Biochemist: The target is hemerythrin from the Ignavibacteriota, possibly a single domain of it.
Target sequence: MEESMALINWEEKFQVNLNLIDNQHKKLVAILNRLHESMSKGKGGEVLESVIKDLITYTKTHFADEEKLMIENKYSQYDSHFIEHSNFITKVEQVYNDLSAGKIGLSMELMYFLKNWLLNHIMVVDKKFGDFMQTKSCA
Starting nanobody, numbered sequentially along its chain: QVQLQESGGGLVQPGGSLRLSCAASGTNLSLNNVGWYRQAPGKERELVASINPVDTPVYAESVEGRFTISRDNVKNTLYLQMNSLKPEDTAMYYCRDFRRKSWGQGTQVTVSS

Modelled complex:
Amino acid sequence: MEESMALINWEEKFQVNLNLIDNQHKKLVAILNRLHESMSKGKGGEVLESVIKDLITYTKTHFADEEKLMIENKYSQYDSHFIEHSNFITKVEQVYNDLSAGKIGLSMELMYFLKNWLLNHIMVVDKKFGDFMQTKSCA
Amino acid sequence: QVQLQESGGGLVQPGGSLRLSCAASGTNLSLNNVGWYRQAPGKERELVASINPVDTPVYAESVEGRFTISRDNVKNTLYLQMNSLKPEDTAMYYCRDFRRKSWGQGTQVTVSS
Repeated sequence: MEESMALINWEEKFQVNLNLIDNQHKKLVAILNRLHESMSKGKGGEVLESVIKDLITYTKTHFADEEKLMIENKYSQYDSHFIEHSNFITKVEQVYNDLSAGKIGLSMELMYFLKNWLLNHIMVVDKKFGDFMQTKSCA
Repeated sequence: QVQLQESGGGLVQPGGSLRLSCAASGTNLSLNNVGWYRQAPGKERELVASINPVDTPVYAESVEGRFTISRDNVKNTLYLQMNSLKPEDTAMYYCRDFRRKSWGQGTQVTVSS
């Protein structure tokens, strides 16, 4: 009763060492955990759609902030990173539309896809940008 | 074979406007991540604006509020509307499909009184 298992427990290895970005990553993890909890509690489709819409909205804000930083700092891998962001947004919007149209229900398979994408993005793709930014501050 | 052709550059006074065009062949710009870059003499090429397949734009801070990226899916053409031009906007401008590494010849924008 007192213990619920979060889909993602925040770990120090998720940090990319950019304060704004790390805080936004924590917020994204929190939204994904809320989606998982709502699904686990059997919440209706309207509640799940609302949480997925929150995920889309915040993800777009977070990606825009990252992309602005990359542009301002002339990050050499901006193009591939922008593609990663675009692909994820497209996928989550497709899920929202299909859920809203009654074509799908939210599943653990989908939740694991979102978790794995987010963690790989944070730990591999965003980490490369974080490392790049550390190099600029030392130069 | 993908080809991108920039046009619309020219000489303009500070505060003026230009609209750059990037006509594409061999690819469908509506499905792609694309953007505008610029390179001033002696400087590195820098990203000015990008737009994804769902028409979400991102801008460099130096041009935000003044430049607008857009595309016409019927004409398969990417645009950059440049308003309130400043001397520091003087550069060769290039469009790019982010899946490609090649660059075209670009179109020159010169802002001087």
All the structures and binding effects discussed here are computed predictions; none has been measured. The first variant is in CDR3, where F98Y keeps the ring and adds a hydroxyl. How does it do?

Structural biologist: It ranks worse than the starting design. F98 packs on the target's Y78, D79, F82 and I83. With Y98 the model finds no pose it trusts, so no new contacts can be read. The added polar group may sit poorly among largely nonpolar neighbors. The start remains the best design so far.

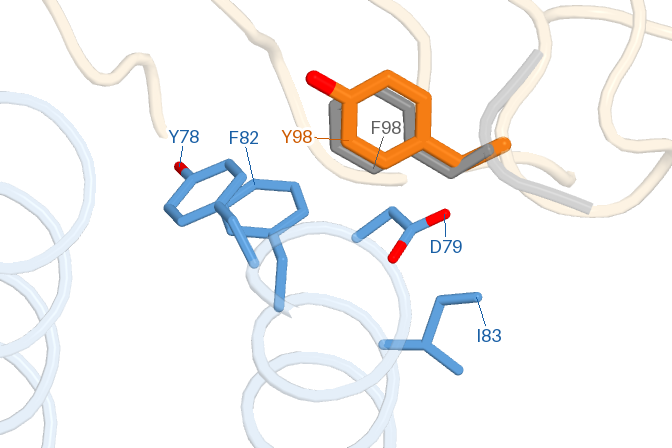
Close-up of F98Y laid onto the earlier design's pose, with the old side chain gray, the new one orange, and target residues Y78, D79, F82 and I83 blue. Each close-up shows one of several predicted models, with close polar atoms joined by dashes; the text goes by what most predictions agree on, which may be fewer bonds.

Biochemist: Next is CDR1. What happens with N33K?

Structural biologist: This swap is predicted to impair binding. N33 packs on the target's F82 and I83 and hydrogen-bonds to S86. The placement of K33 is too uncertain to say what replaces those contacts. Lysine is longer and charged, which probably suits a spot beside two nonpolar side chains less well. The start is kept.

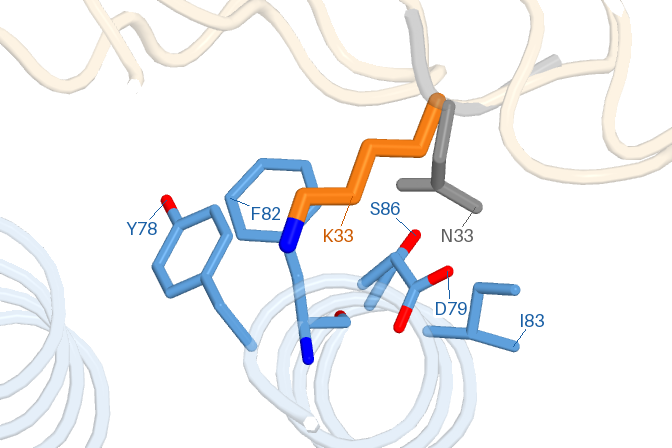
Close-up of N33K laid onto the earlier design's pose, with target residues F82, I83 and S86 among those drawn.

Biochemist: And S50G, in CDR2?

Structural biologist: S50G comes out behind in the prediction. S50 hydrogen-bonds to the target's Y78 and packs on Y78 and F82. The modelled pose with G50 is not reliable, but glycine has no side chain with which to replace serine's, and that loss is the likely cost. The best design so far is still the start.

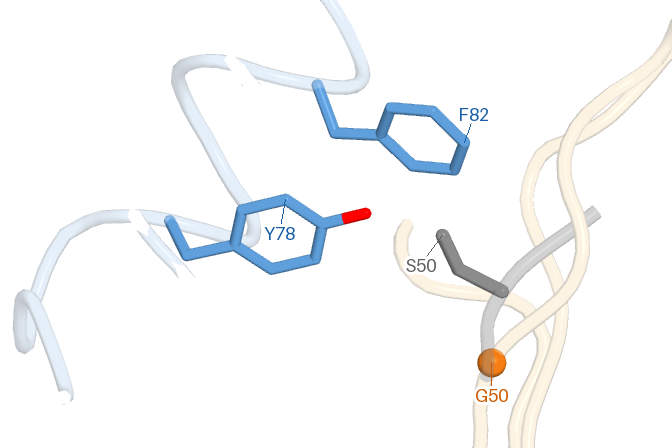
Close-up of S50G beside target residues Y78 and F82.

Biochemist: Back to position 33, this time with a small polar residue: N33T?

Structural biologist: Inferior by the score. N33's packing on F82 and I83 and its hydrogen bond to S86 are again what is at stake, and again the model gives no dependable pose. Threonine can still hydrogen-bond but lacks asparagine's amide, so being polar is probably not enough here. Nothing is carried forward.

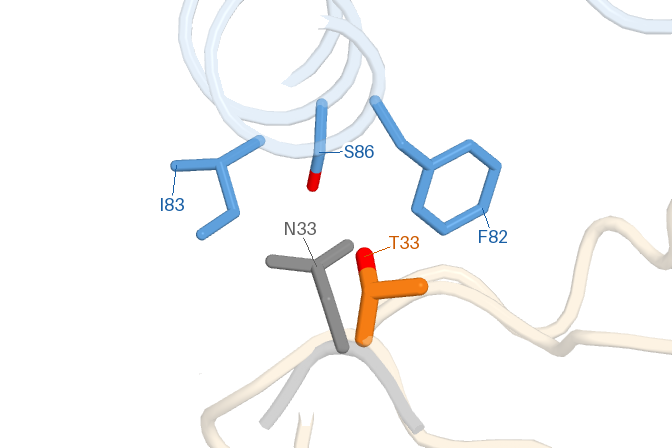
Close-up of N33T laid onto the earlier design's pose, with target residues F82, I83 and S86.

Biochemist: V58I, in CDR2, adds a single carbon. Does that matter?

Structural biologist: Yes, the variant is predicted to destabilize the complex. V58 packs on the target's E67 and I71. I58 is just as nonpolar, yet the prediction loses its confident pose. One inference is that there is little spare room around this side chain. The starting valine stays.

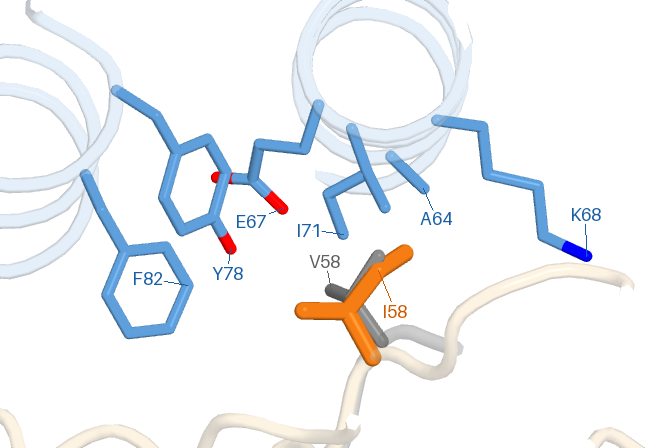
Close-up of V58I, with target residues E67 and I71 among those drawn.

Biochemist: What about V58M, longer and more flexible?

Structural biologist: It also ranks worse than the start. The valine contacts with E67 and I71 are the ones put at risk, and where M58 would sit is unclear. Since methionine is nonpolar too, size or shape seems to count here as well as greasiness. V58 is retained.

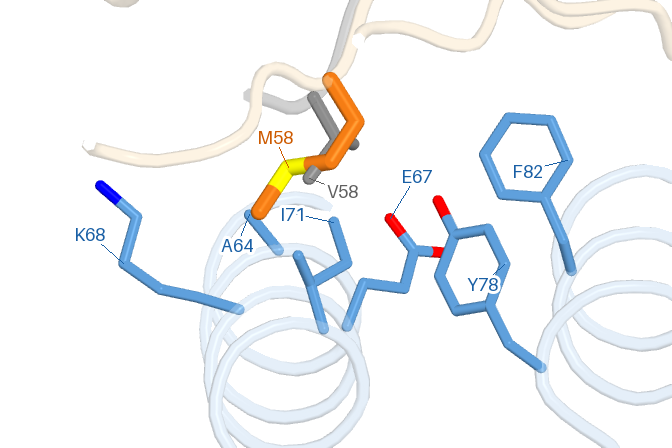
Close-up of V58M, with target residues E67 and I71 among those drawn.

Biochemist: Now a double variant: N33A in CDR1 with F98K in CDR3.

Structural biologist: The pair is predicted to impair binding. Alanine cannot make the side-chain hydrogen bond that N33 makes to S86, and lysine replaces the ring that packs on Y78, D79, F82 and I83 with a charged chain. Neither new residue is placed with confidence, and the two swaps were made together, so the blame can't be divided. The start stands.

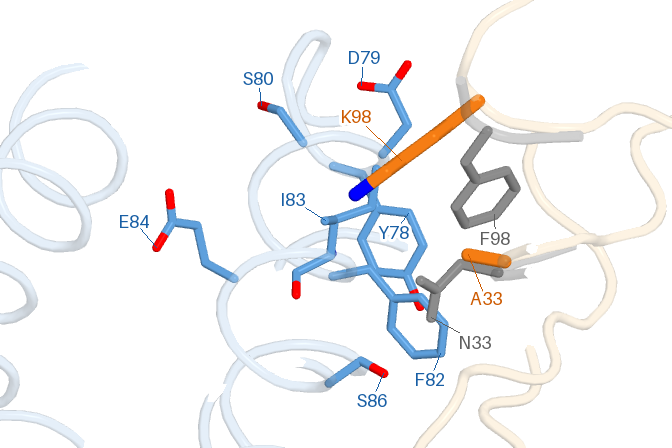
Close-up of N33A and F98K laid onto the earlier design's pose, with target residues Y78, D79, F82, I83 and S86 among those drawn.

Biochemist: N52G, in CDR2, strips a side chain away. How does it rank?

Structural biologist: Far better than the start. That is surprising from the local contacts alone, because N52 packs on the target's F82 while G52 only grazes F82 and S86. Elsewhere, the binder's V54 gains packing on I89. The smaller residue may give the loop room for that, but the contacts explain the large gain only in part. N52G is carried forward.

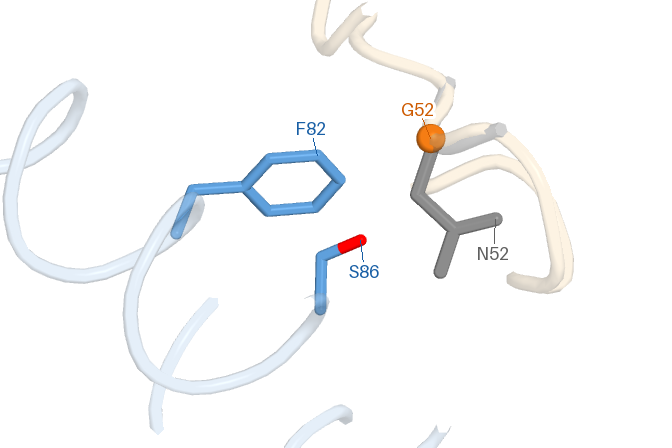
Close-up of N52G beside target residues F82 and S86.

Biochemist: With G52 in place, what does S50D do?

Structural biologist: It falls far behind in the prediction. S50 hydrogen-bonds to Y78 and packs on Y78 and F82, and no trustworthy pose emerges for D50. Aspartate could hydrogen-bond too, but its negative charge is probably unwelcome against those two aromatic residues. The G52 design remains the best so far.

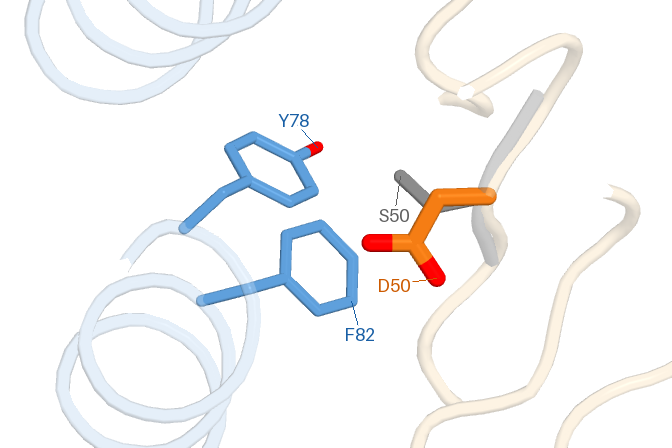
Close-up of S50D laid onto the earlier design's pose, with target residues Y78 and F82.

Biochemist: R99Q, in CDR3, removes a positive charge. What follows?

Structural biologist: A large predicted improvement in binding. R99 makes only slight contact with the target's I83 and N87, whereas Q99 packs on I83. An uncharged side chain probably suits that nonpolar neighbor better. Other binder residues shift as well: N33 gains a hydrogen bond to the backbone of F82, E46 a salt bridge with K74, and P53 packing on S86, while S50 loses its packing on Y78. The best design so far now carries G52 and Q99.

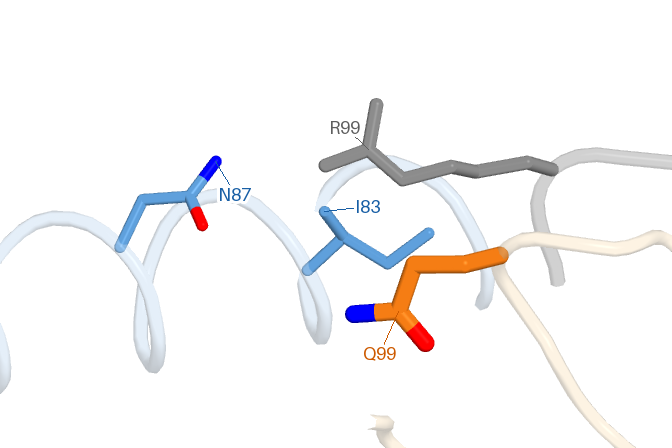
Close-up of R99Q beside target residues I83 and N87.

Biochemist: D55E, in CDR2, keeps the charge but lengthens the side chain.

Structural biologist: It ranks about level with the best design so far. D55 packs on and hydrogen-bonds to the target's S86, with its negative charge close to that of E67. E55 keeps all of that and adds packing on H85. With the same charge and nearly the same contacts, little change is unsurprising. The swap is not carried forward.

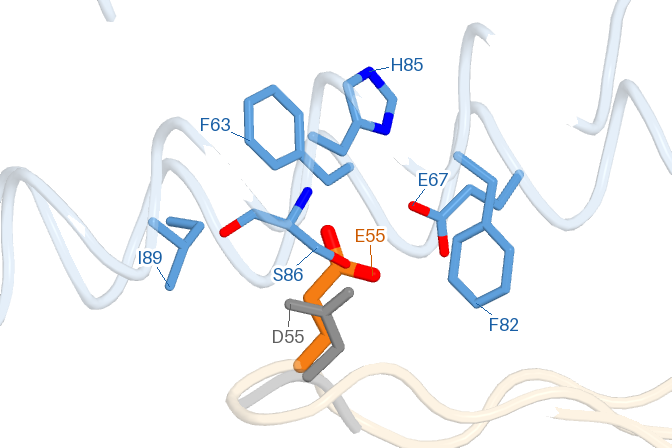
Close-up of D55E, with target residues E67, H85 and S86 among those drawn.

Biochemist: N33S is another small polar choice at position 33. Does it hold up?

Structural biologist: No, it is inferior by the score, and this time the pose can be read. S33 keeps the hydrogen bond to S86 and the packing on F82, but loses the hydrogen bond to F82's backbone and the packing on I83. Serine is probably too short to do everything asparagine does. Elsewhere, S50 regains packing on Y78, but E46 loses its salt bridge with K74, P53 its packing on S86 and V58 its packing on A64. N33 stays.

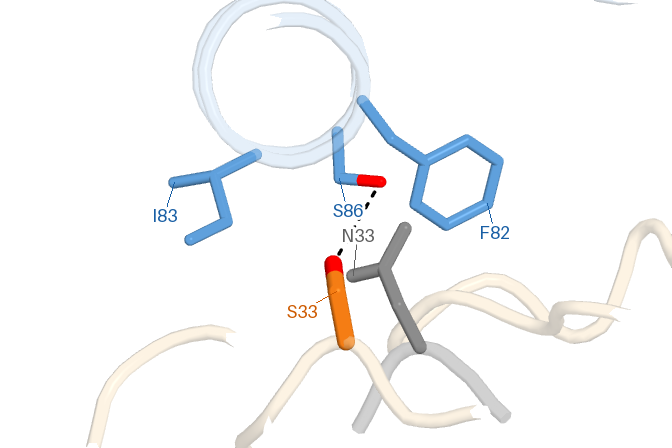
Close-up of N33S beside target residues F82, I83 and S86.

Biochemist: Two large aromatics in CDR2 next: S50W with V58F.

Structural biologist: Together they are predicted to destabilize the complex strongly. S50 hydrogen-bonds to Y78 and packs on F82, while V58 packs on A64, E67, K68 and I71. Neither W50 nor F58 gets a reliable position. Both are much bulkier than what they replace, so crowding is a fair guess, though the pair doesn't show which swap costs more. The best design is unchanged.

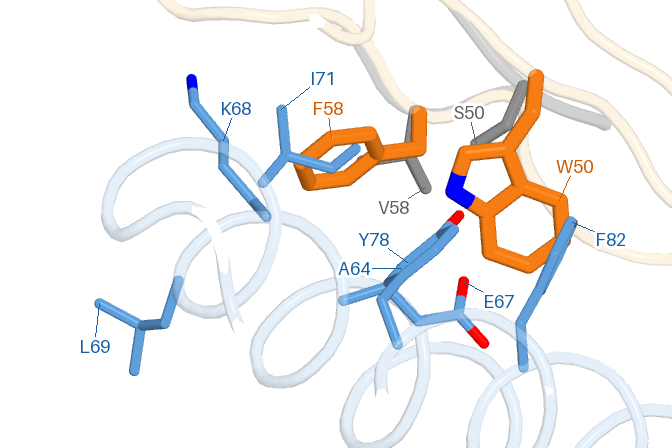
Close-up of S50W and V58F laid onto the earlier design's pose, with target residues A64, E67, K68, I71, Y78 and F82 among those drawn.

Biochemist: G52N restores the original CDR2 residue, and R96K joins it in CDR3. How does that pair fare?

Structural biologist: It comes out ahead of the best design so far. N52 packs on F82 again, and K96 keeps the salt bridge that R96 makes with the target's D79, as its positive charge allows. The salt bridge between E46 and K74 disappears. These contacts don't clearly account for the gain, and neither swap can be credited alone. N52 and K96 are carried forward alongside Q99.

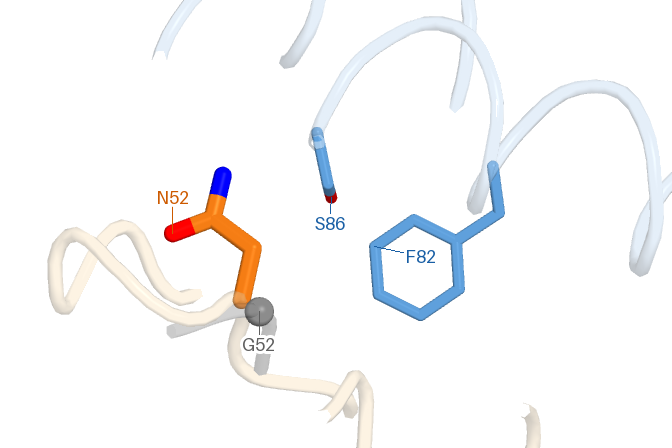
Close-up of G52N beside target residues F82 and S86.

Biochemist: In that design, what does F98I do?

Structural biologist: It ranks far worse. F98 packs on Y78, D79, F82 and I83, and the model can't place I98 convincingly. Isoleucine is nonpolar but has no aromatic ring, so the ring itself probably matters in this largely nonpolar patch. F98 is kept.

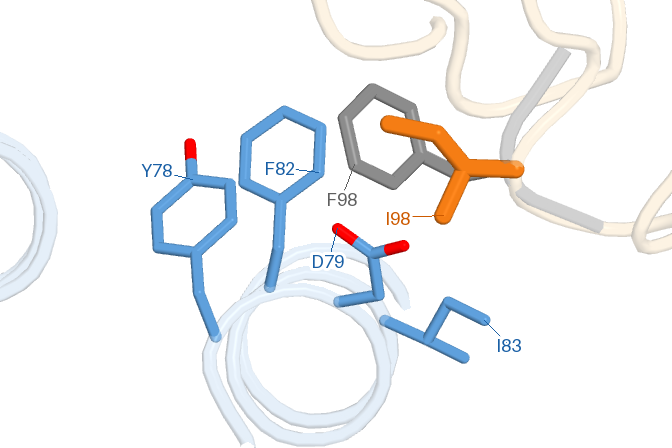
Close-up of F98I beside target residues Y78, D79, F82 and I83.

Biochemist: V58R could offer a positive charge to the target's acidic residues. Does it help?

Structural biologist: No, it is predicted to impair binding, even though R58 does form a salt bridge with E67. It still packs on A64 and E67 and reaches F82, but it gives up V58's packing on K68 and I71. N33 also loses its hydrogen bond to F82's backbone, P53 its packing on S86, and V54 its packing on K60. The new charge pair apparently doesn't repay the disturbance caused by a much larger side chain. V58 remains.

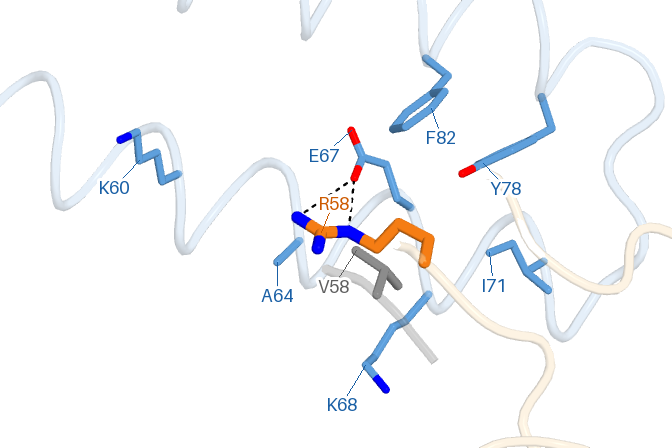
Close-up of V58R, with target residues A64, E67, K68, I71 and F82 among those drawn.

Biochemist: Then N52T with T56D, both in CDR2.

Structural biologist: This variant ranks far behind the best design so far, despite local gains. T52 packs on F82 and S86, where N52 packs on F82 alone. D56 forms a salt bridge with K60, which T56 hardly touches. But P53 loses S86, and V54 loses both K60 and I89. Those lost contacts may outweigh the new charge pair, though the two swaps can't be separated. Neither is kept.

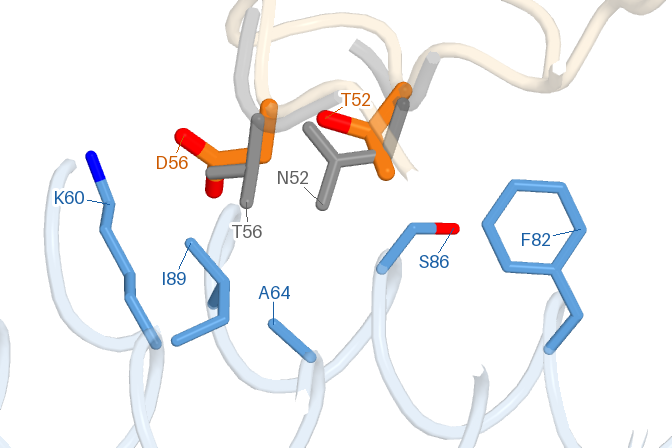
Close-up of N52T and T56D, with target residues K60, A64, F82, S86 and I89.

Biochemist: And N33H, a larger ring at position 33?

Structural biologist: Far worse in the prediction. N33 hydrogen-bonds to S86 and to F82's backbone and packs on F82 and I83. H33 has no confident placement. Histidine can hydrogen-bond too, so its bulkier ring is the likelier problem. The best design stands.

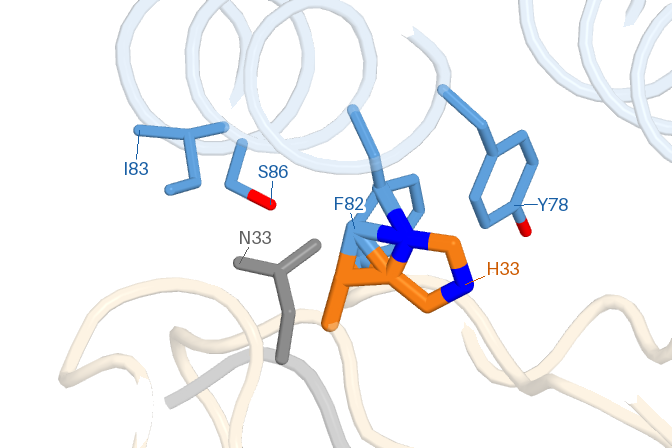
Close-up of N33H, with target residues F82, I83 and S86 among those drawn.

Biochemist: Which design is the overall best, then?

Structural biologist: The one that differs from the start by R96K and R99Q, with N52 back in place. It is predicted to bind far better than the start.
Final design: QVQLQESGGGLVQPGGSLRLSCAASGTNLSLNNVGWYRQAPGKERELVASINPVDTPVYAESVEGRFTISRDNVKNTLYLQMNSLKPEDTAMYYCKDFQRKSWGQGTQVTVSS

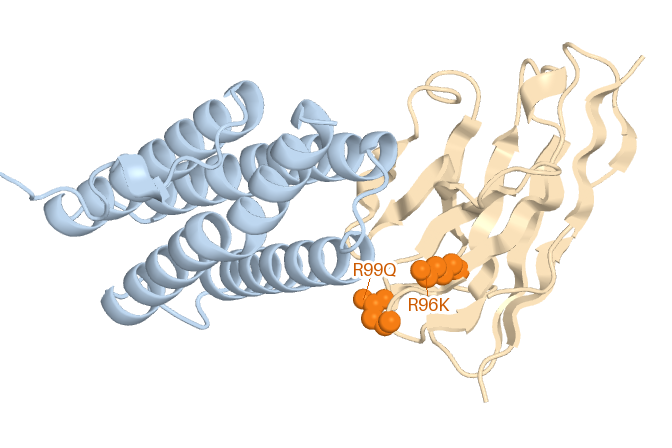
The whole final complex, with the target pale blue, the binder pale orange, and the side chains that differ from the start shown as orange spheres.

Biochemist: So what does this target want from a binder?

Structural biologist: The predictions favor a snug, mostly nonpolar contact around the target's Y78, F82 and I83, edged with well-placed polar and charged groups.

Phenylalanine is favored at 98: tyrosine and isoleucine each rank worse, as does lysine when paired with N33A. Position 33 favors asparagine, which both packs and hydrogen-bonds. Lysine, threonine, serine and histidine all fall short there, as does alanine alongside F98K.

Position 50 favors a small side chain that can hydrogen-bond to Y78. Glycine and aspartate are both worse, and tryptophan fails in a pair with V58F. Position 58 wants valine: isoleucine, methionine and arginine all lose ground, so avoid extra bulk there, even when it brings a salt bridge.

At 99, uncharged glutamine is strongly favored over arginine. At 96, a positive charge can pair with D79, but whether lysine beats arginine is unresolved. Position 52 is also open, since glycine helps early on and asparagine returns in a better-ranked pair. At 55, aspartate and glutamate are about equal.

L47, which packs on I71 and Y78, and E64, which pairs with K68, also belong to the predicted interface, but no variant tests them. Above all, a new contact is not a gain if it costs the neighboring ones.